The binder covers a largely hydrophobic patch on a phosphomannomutase from Pseudomonadota, made up of a helical surface and the neighbouring strands and loops, including a stretch near the end of the chain shown. All structures and binding effects described here are computed, and none has been measured.

Target sequence: MALTRRRGNPALEIFKAYDIRGIVDHTLTETTVQQIGHAVASDTLACQSDTVIVGRDGRLSGPRLVSALCDGIRAGGCDVVDIGMVATPCTYFASHHLNIGSAISVTGSHNPPEYNGLKIMVDGETLFGERIQRLRQRIETGELEHGMATTDKQILSRTT

Starting minibinder, 68 residues: QRIFYVLRLPSPDDDNKVDAFLLEETPEEDRPKQIGKGNVDRAALTPDGRAVVLLKDGRISSIPISSL

The two are predicted to dock like this:
């Protein structure tokens, strides 16, 4: 039943030292990516920011994972700036240029085609190590902010 | 070899406007250059990597990277 899966915790193995990465529709699902977006939004609010930049690479799973990610970010009470299909360094530049400290790049990098992943920045810093594990802990403990998903300004979904 | 990226971002001044940037990947700090401001519909490197072609306000222009 979908309710049971929505309450399940993400697979531990996807929370790597420098990013989150897994097999699409297995360890990295739309449900899991929504939970991660929610956790990132919660961290973003804790840093007194309210917006998250999202970019993606050209993998076929990218659009639906970005959609789920954005749903999670909005559920946490943050707005989304979707800059479309860009290389990861472009997502980091967008963070600096727009003065938005939280950004997520949805990218499979060098992994086989069935993979995808999330490289995450919060408060101007790329997350690694314990900060990635704290996202997992937010999801597992339910330490998630809840906001009103109003019509945000979808500034760009057309950059590619 | 020098590696460049071209991207378009919302303008900080007007979220209905789009600006274009050229980024060079270096071991140190990137040095981004704004190559178009407002109504940039497309931006891309030429195949030889020596210029950026913009479609802005219905016009096509070319900007040599050597000028940036």
């Amino acid at each position: 039943m979908a309710l049971t899966r929505r309450r399940g915790n993400p697979a531990l193995e996807i929370f790597k030292a420098y990013d989150i990465r897994g097999i699409v529709d297995h360890t990295l699902t739309e449900t899991t990516v929504q939970q991660i977006g929610h956790a990132v939004a919660s961290d973003t609010l804790a840093c007194q920011s309210d917006t998250v930049i999202v970019g993606r690479d050209g993998r076929l799973s990218g659009p639906r994972l970005v959609s789920a990610l954005c749903d999670g970010i909005r559920a946490g009470g943050c707005d989304v700036v979707d800059i479309g299909m860009v290389a990861t360094p472009c997502t980091y530049f967008a963070s600096h240029h727009l003065n938005i400290g939280s950004a997520i790049s949805v990218t499979g990098s060098h992994n086989p085609p069935e993979y995808n992943g999330l490289k995450i920045m919060v408060d101007g810093e790329t997350l690694f190590g314990e900060r990635i594990q704290r996202l997992r802990q937010r999801i597992e403990t339910g330490e998630l902010e809840h906001g009103m998903a109003t019509t945000d300004k979808q500034i760009l979904s057309r950059t590619t | 070899q020098r590696i460049f990226y071209v991207l378009r971002l919302p303008s900080p001044d007007d979220d209905n406007k789009v600006d274009a940037f050229l980024l060079e990947e270096t071991p140190e700090e990137d040095r981004p250059k704004q190559i178009g401001k407002g109504n940039v519909d497309r931006a891309a490197l030429t195949p030889d990597g020596r210029a950026v072609v913009l479609l802005k306000d219905g016009r096509i222009s070319s900007i040599p990277i050597s000028s940036l």

At the start, the binder's first strand lays Y5, L7, R8, L9 and P10 across this patch. P12 in the following loop, F21 and L23 on the second strand, and P32 on the third complete the footprint. Each variant is compared with the parent sequence, meaning the best design up to that point.

## Variant 1: L9M

L9M makes predicted binding far weaker. On the binder's first strand, L9 sits among target I83, F93, A94 and H97, whereas the methionine variant cannot be placed reliably. Both side chains are hydrophobic, so the site may depend on leucine's branched shape.

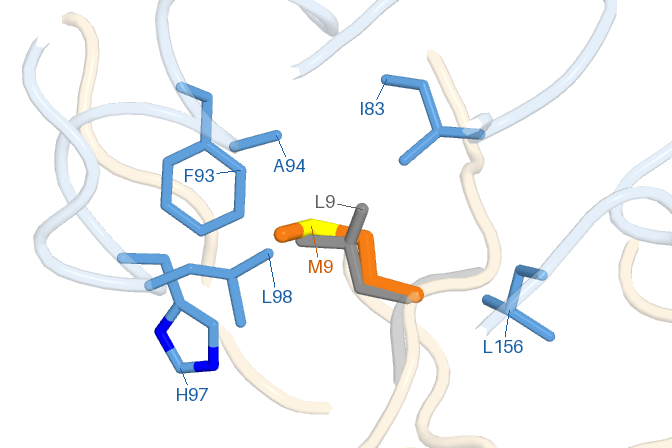
L9M laid onto the parent's pose, with the old side chain gray, the new one orange, and target residues including I83, F93, A94 and H97 blue. Throughout, dashed lines are the polar contacts of just the one model drawn; the text counts only contacts that most of the models share.

## Variant 2: D15G/L23F

D15G/L23F scores below the parent sequence. Binder loop residue D15 only grazes target K153, while L23 rests on target C90 and F93. The variant's position is uncertain; phenylalanine could crowd the helix, or glycine could loosen the loop.

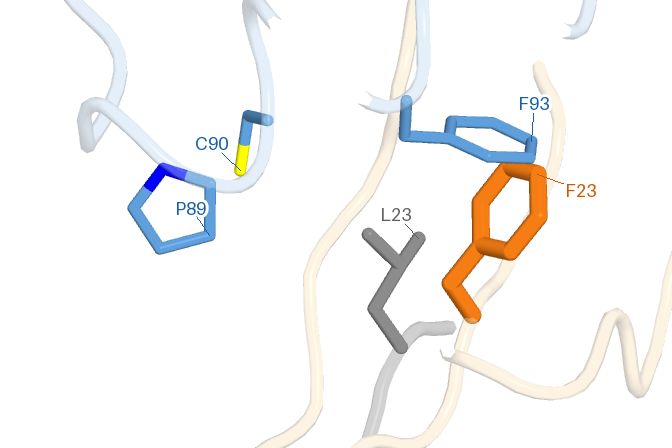
L23F overlaid on the parent's pose beside target P89, C90 and F93.

## Variant 3: V18S

With V18S, predicted affinity falls. V18, on the binder's second strand, has no consistent target contact, and the variant yields no dependable pose, so contacts do not explain the loss. Valine favors strands and may support the binder's own fold.

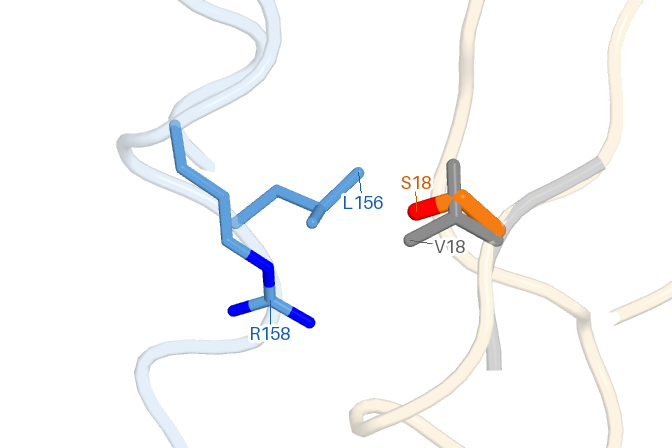
V18S placed on the parent's pose, with target L156 and R158.

## Variant 4: Y5Q/R8Q

Y5Q/R8Q is a poorer predicted binder. In the parent's first strand, Y5 covers target A87 and C90, and R8 leans on target T159. No trustworthy placement emerges for the variant. Losing an aromatic ring over two small side chains is a plausible cost, though either swap could be responsible.

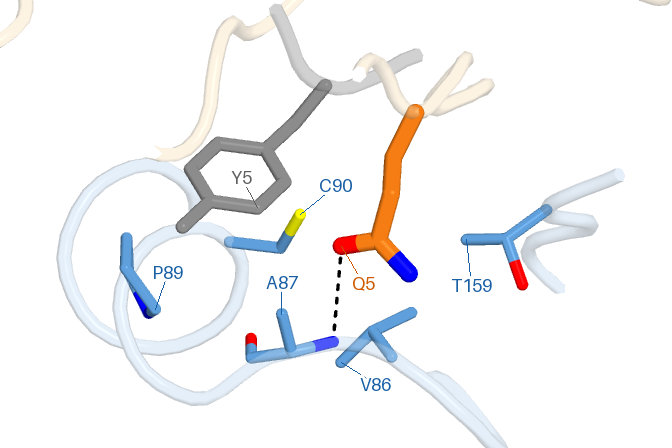
Y5Q with target V86, A87, P89, C90 and T159.

## Variant 5: Y5Q/R8A

Predicted binding is also weaker for Y5Q/R8A. The same parent contacts are at stake, and the pose is again unresolved. The shared Y5Q is a natural suspect, but both variants also remove binder R8, so neither isolates it.

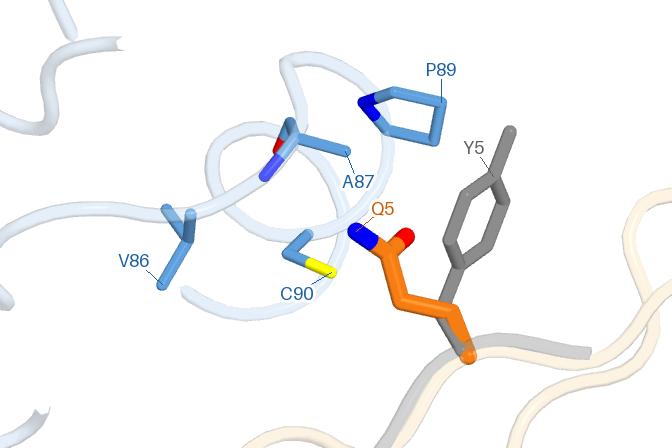
Y5Q superimposed on the parent's pose near target V86, A87, P89 and C90.

## Variant 6: P12K

P12K scores above the parent sequence and is carried forward. The proline in this binder loop lies against target H97. Lysine keeps that contact and adds a hydrogen bond to the H97 backbone. Its reach and positive charge may suit this end of the helix, where backbone carbonyls tend to be exposed.

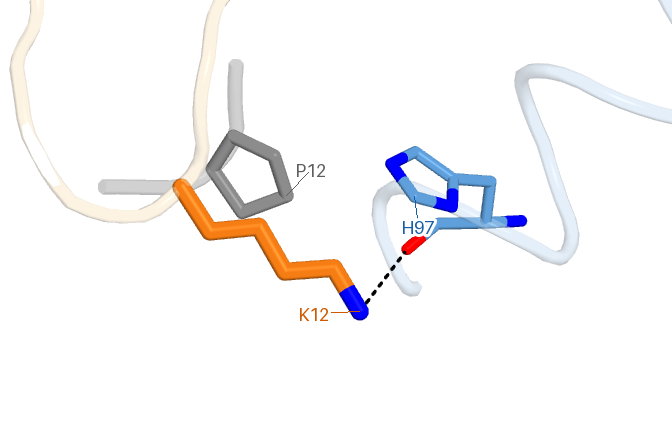
P12K next to target H97.

## Variant 7: Y5L/L9V

Predicted affinity falls sharply with Y5L/L9V. In the parent sequence, Y5 meets target A87, P89 and C90, and L9 meets target F93, A94 and H97. The variant has no reliable placement. Both swaps keep hydrophobic character but reduce size, which may leave the first strand fitting loosely against the helix.

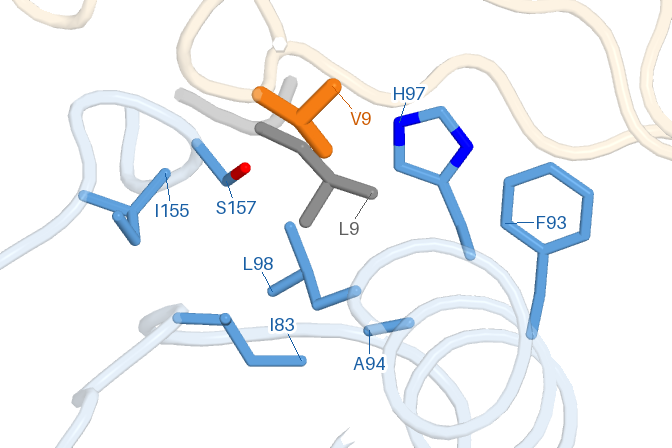
L9V on the parent's pose, with target residues including I83, F93, A94 and H97.

## Variant 8: R8M/D30P

R8M/D30P is a better predicted binder, and both swaps join P12K in the parent sequence. Binder position 8 keeps its backbone hydrogen bond to target S157. On the binder's third strand, D30 lies against target Y92, whereas P30 just brushes target P89. These contacts offer no clear explanation. Shedding charge beside a hydrophobic patch may help, but neither swap can be credited alone.

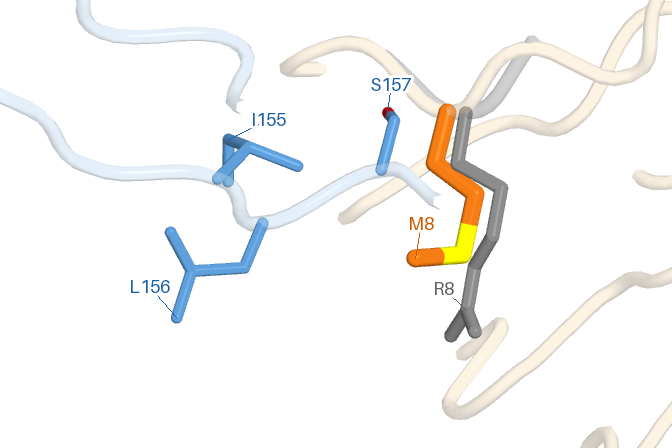
R8M alongside target I155, L156 and S157.

## Variant 9: L9W

L9W scores far below the parent sequence. Binder L9 fits against target F93, A94 and H97, and with tryptophan there is no convincing pose. The double ring is probably too bulky for a space that leucine already fills well.

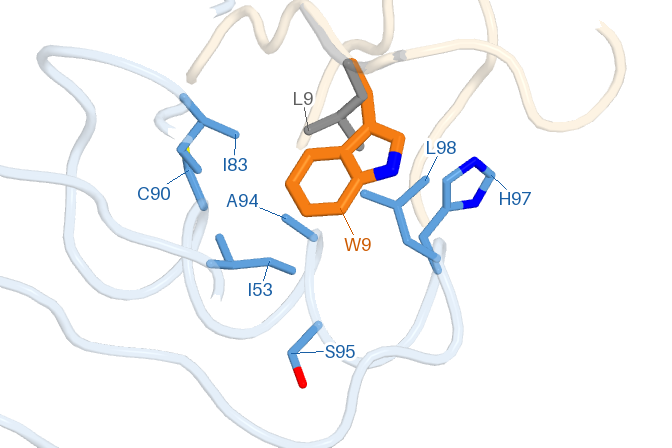
L9W laid onto the parent's pose among target residues including I83, C90, A94, H97 and L98.

## Variant 10: D15P

D15P leaves predicted binding about the same and is not kept. The binder loop holds its backbone hydrogen bond to target K153, although proline loses the aspartate's packing against that residue. This suggests that the acidic side chain contributes little overall.

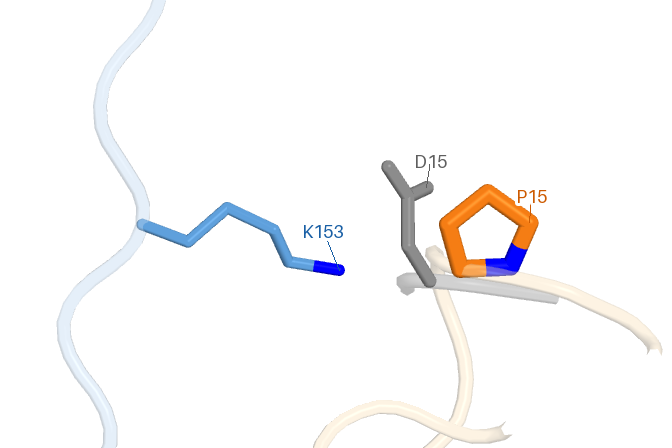
D15P beside target K153.

## Variant 11: L23H

L23H is a much poorer predicted binder. Leucine on the binder's second strand spans target C90 and F93, while histidine retains only C90. New contacts appear elsewhere without making up the loss: binder Y5 meets target V86, binder L45 meets target T160, and binder V6 forms a main-chain hydrogen bond with target R158. A polar ring is likely a poor substitute for leucine against this nonpolar surface.

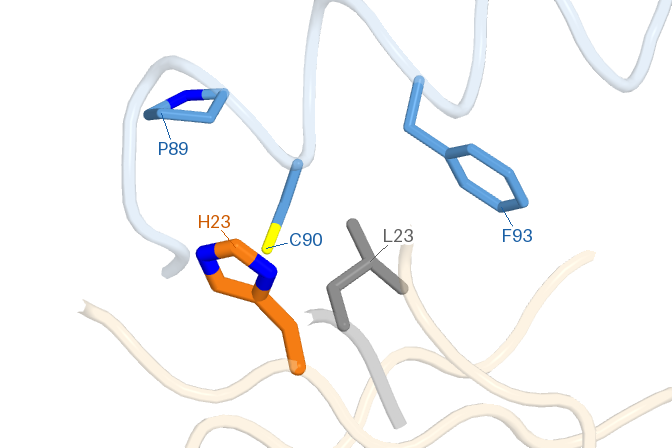
L23H with target P89, C90 and F93.

## Variant 12: K12H

Predicted affinity falls with K12H. In the current parent's model, binder K12 rests on target H97 without the earlier hydrogen bond. Histidine keeps the packing, bonds to the H97 backbone and also reaches target L98, so the contacts do not account for the decline. The hydrogen bond alone is therefore unlikely to explain lysine's advantage; charge or flexibility may matter more.

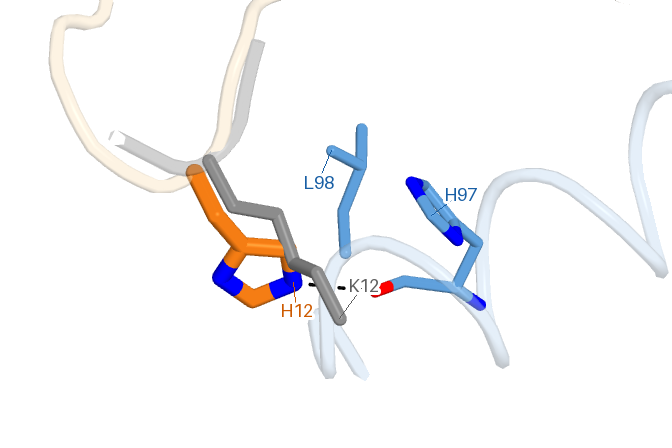
K12H near target H97 and L98.

## Variant 13: P30M

Predicted binding is stronger with P30M, which enters the parent sequence alongside R8M and P12K. Where binder P30 only skims target P89, methionine settles against it. The longer nonpolar side chain plausibly extends the hydrophobic interface, and removing proline may also ease the third strand's backbone.

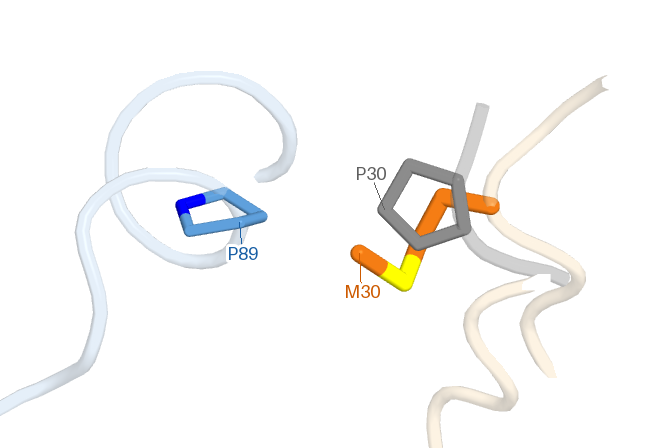
P30M beside target P89.

## Variant 14: P10L/K12H

P10L/K12H scores far below the parent sequence. Binder P10 nestles among target V81, L98 and I155, of which leucine keeps only I155. Binder position 12 loses target H97 and makes only glancing contact with L98. Since K12H alone costs less in an earlier parent, losing the compact proline ring probably adds to the damage.

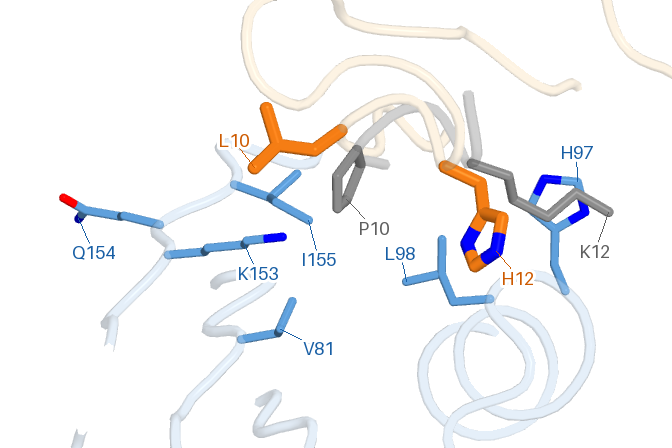
P10L/K12H with target residues including V81, H97, L98 and I155.

## Variant 15: L9F

With L9F, predicted affinity falls steeply. The binder's new phenylalanine still touches target F93, A94 and H97, but gives up I83 and picks up L98. That shift suggests the flat ring cannot seat where leucine does, so touching much the same residues need not mean fitting them as well.

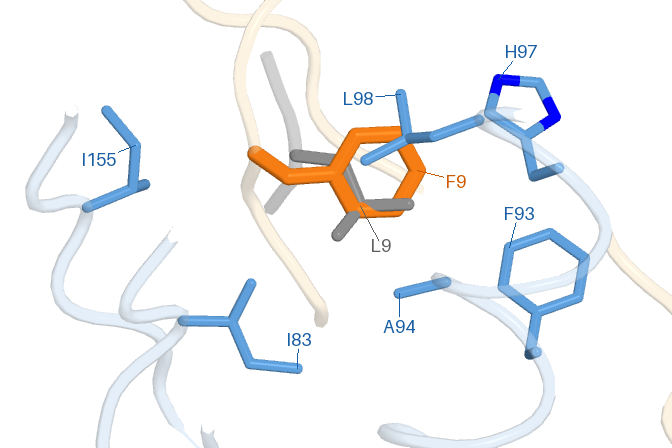
L9F among target I83, F93, A94, H97, L98 and I155.

## Variant 16: K12R

K12R scores about level with the parent sequence, so lysine stays. Both side chains lie against target H97. Their equivalence fits the idea that this binder loop position favors a long, positively charged residue over proline or histidine.

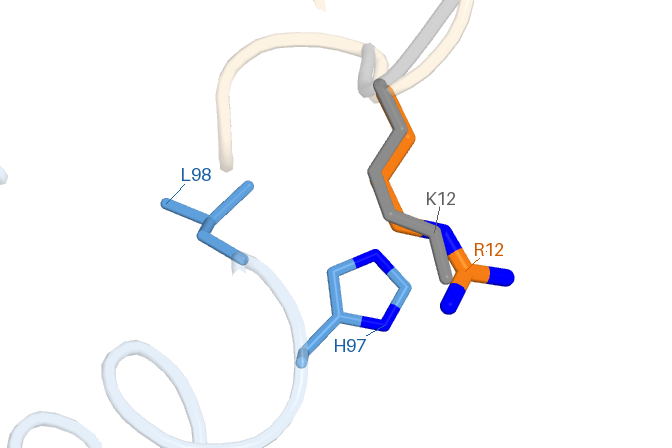
K12R with target H97 and L98.

## Variant 17: L9W/F21Q

Predicted binding is far weaker for L9W/F21Q. Binder L9 and F21 share target F93 and H97, with L9 also reaching I83 and A94. The variant cannot be positioned with any certainty. Glutamine removes an aromatic partner for those target rings, but L9W is already very costly alone, so the effect of F21Q remains unknown.

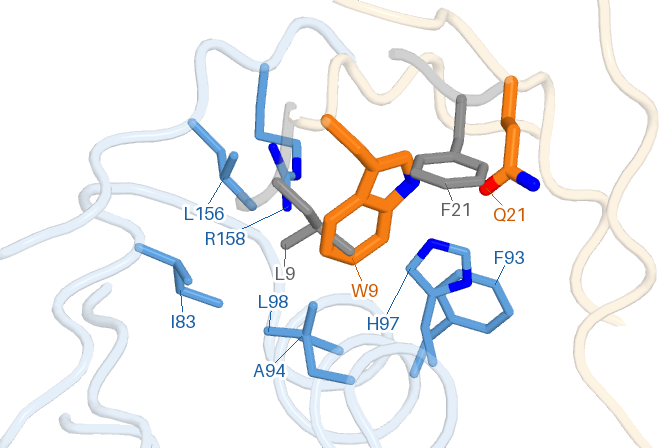
L9W/F21Q overlaid on the parent's pose, with target residues including I83, F93, A94 and H97.

## Variant 18: M8N/P10Y

M8N/P10Y is a far poorer predicted binder. Binder position 8 loses its backbone hydrogen bond to target S157, leaving only faint contact with S157 and R158. At binder position 10, tyrosine meets target L156 in place of V81, L98 and I155. Together the swaps seem to disturb how the first strand lies, though their shares cannot be separated.

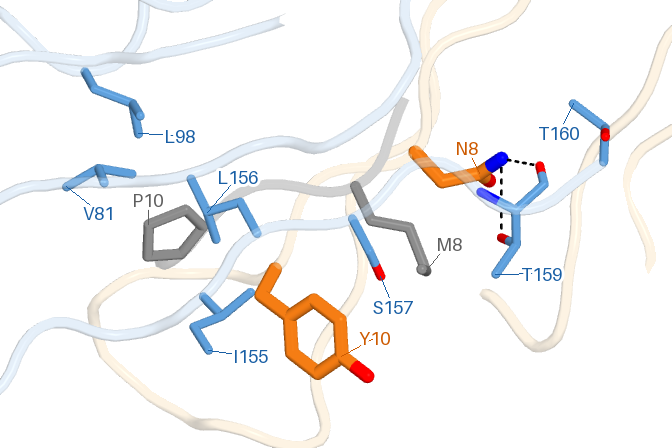
M8N/P10Y with target residues including V81, L98, I155, L156 and S157.

## Variant 19: M8G

M8G scores below the parent sequence. The binder's backbone hydrogen bond to target S157 survives, so no lost contact explains the result. Glycine's flexibility may make the first strand less ready to hold its extended shape.

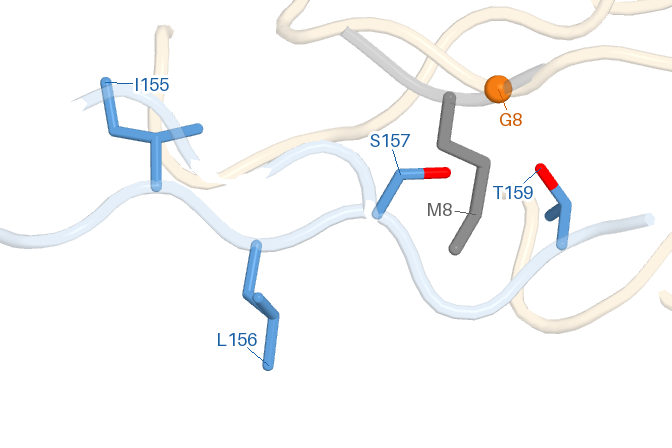
M8G alongside target I155, L156, S157 and T159.

## The final design and what the target favors

The best design overall is variant 13, which differs from the start by R8M/P12K/D30M. Its predicted binding is far stronger than the starting design's, and its interface is modelled with confidence.

Final sequence: QRIFYVLMLPSKDDDNKVDAFLLEETPEEMRPKQIGKGNVDRAALTPDGRAVVLLKDGRISSIPISSL

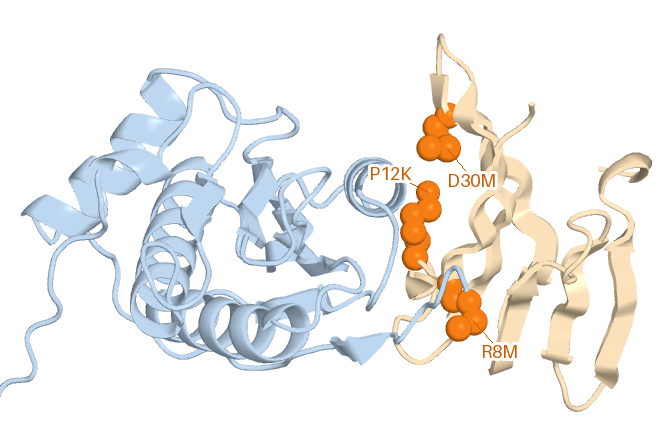
The final complex, with the target pale blue, the binder pale orange and the side chains that differ from the start as orange spheres.

The predictions favor a closely fitted hydrophobic sheet over target C90, F93, A94 and H97. The clearest preference is for leucine at binder position 9, where methionine, phenylalanine and tryptophan each carry a large penalty. Leucine is also favored at 23, against target C90 and F93. Binder Y5 over target A87 and C90, and binder P10 against target V81, L98 and I155, look worth keeping, although that evidence comes from paired swaps. Binder L7, F21 and P32 also surround target F93, but none is tested alone.

Around this core, the predictions favor methionine at binder position 30 to reach target P89, and lysine or arginine at 12 beside target H97. Binder position 8 bonds to target S157 through its backbone and appears to suit a strand-compatible residue such as methionine. In the final model, target K153 forms a salt bridge with binder D15 and a hydrogen bond with binder N16, though position 15 tolerates proline in an earlier parent.

For predicted affinity, the changes to avoid in the binder are reshaping position 9, probably enlarging position 10, placing histidine at 12 or 23, and introducing glycine at 8 or serine at 18, where the strands themselves may need the support.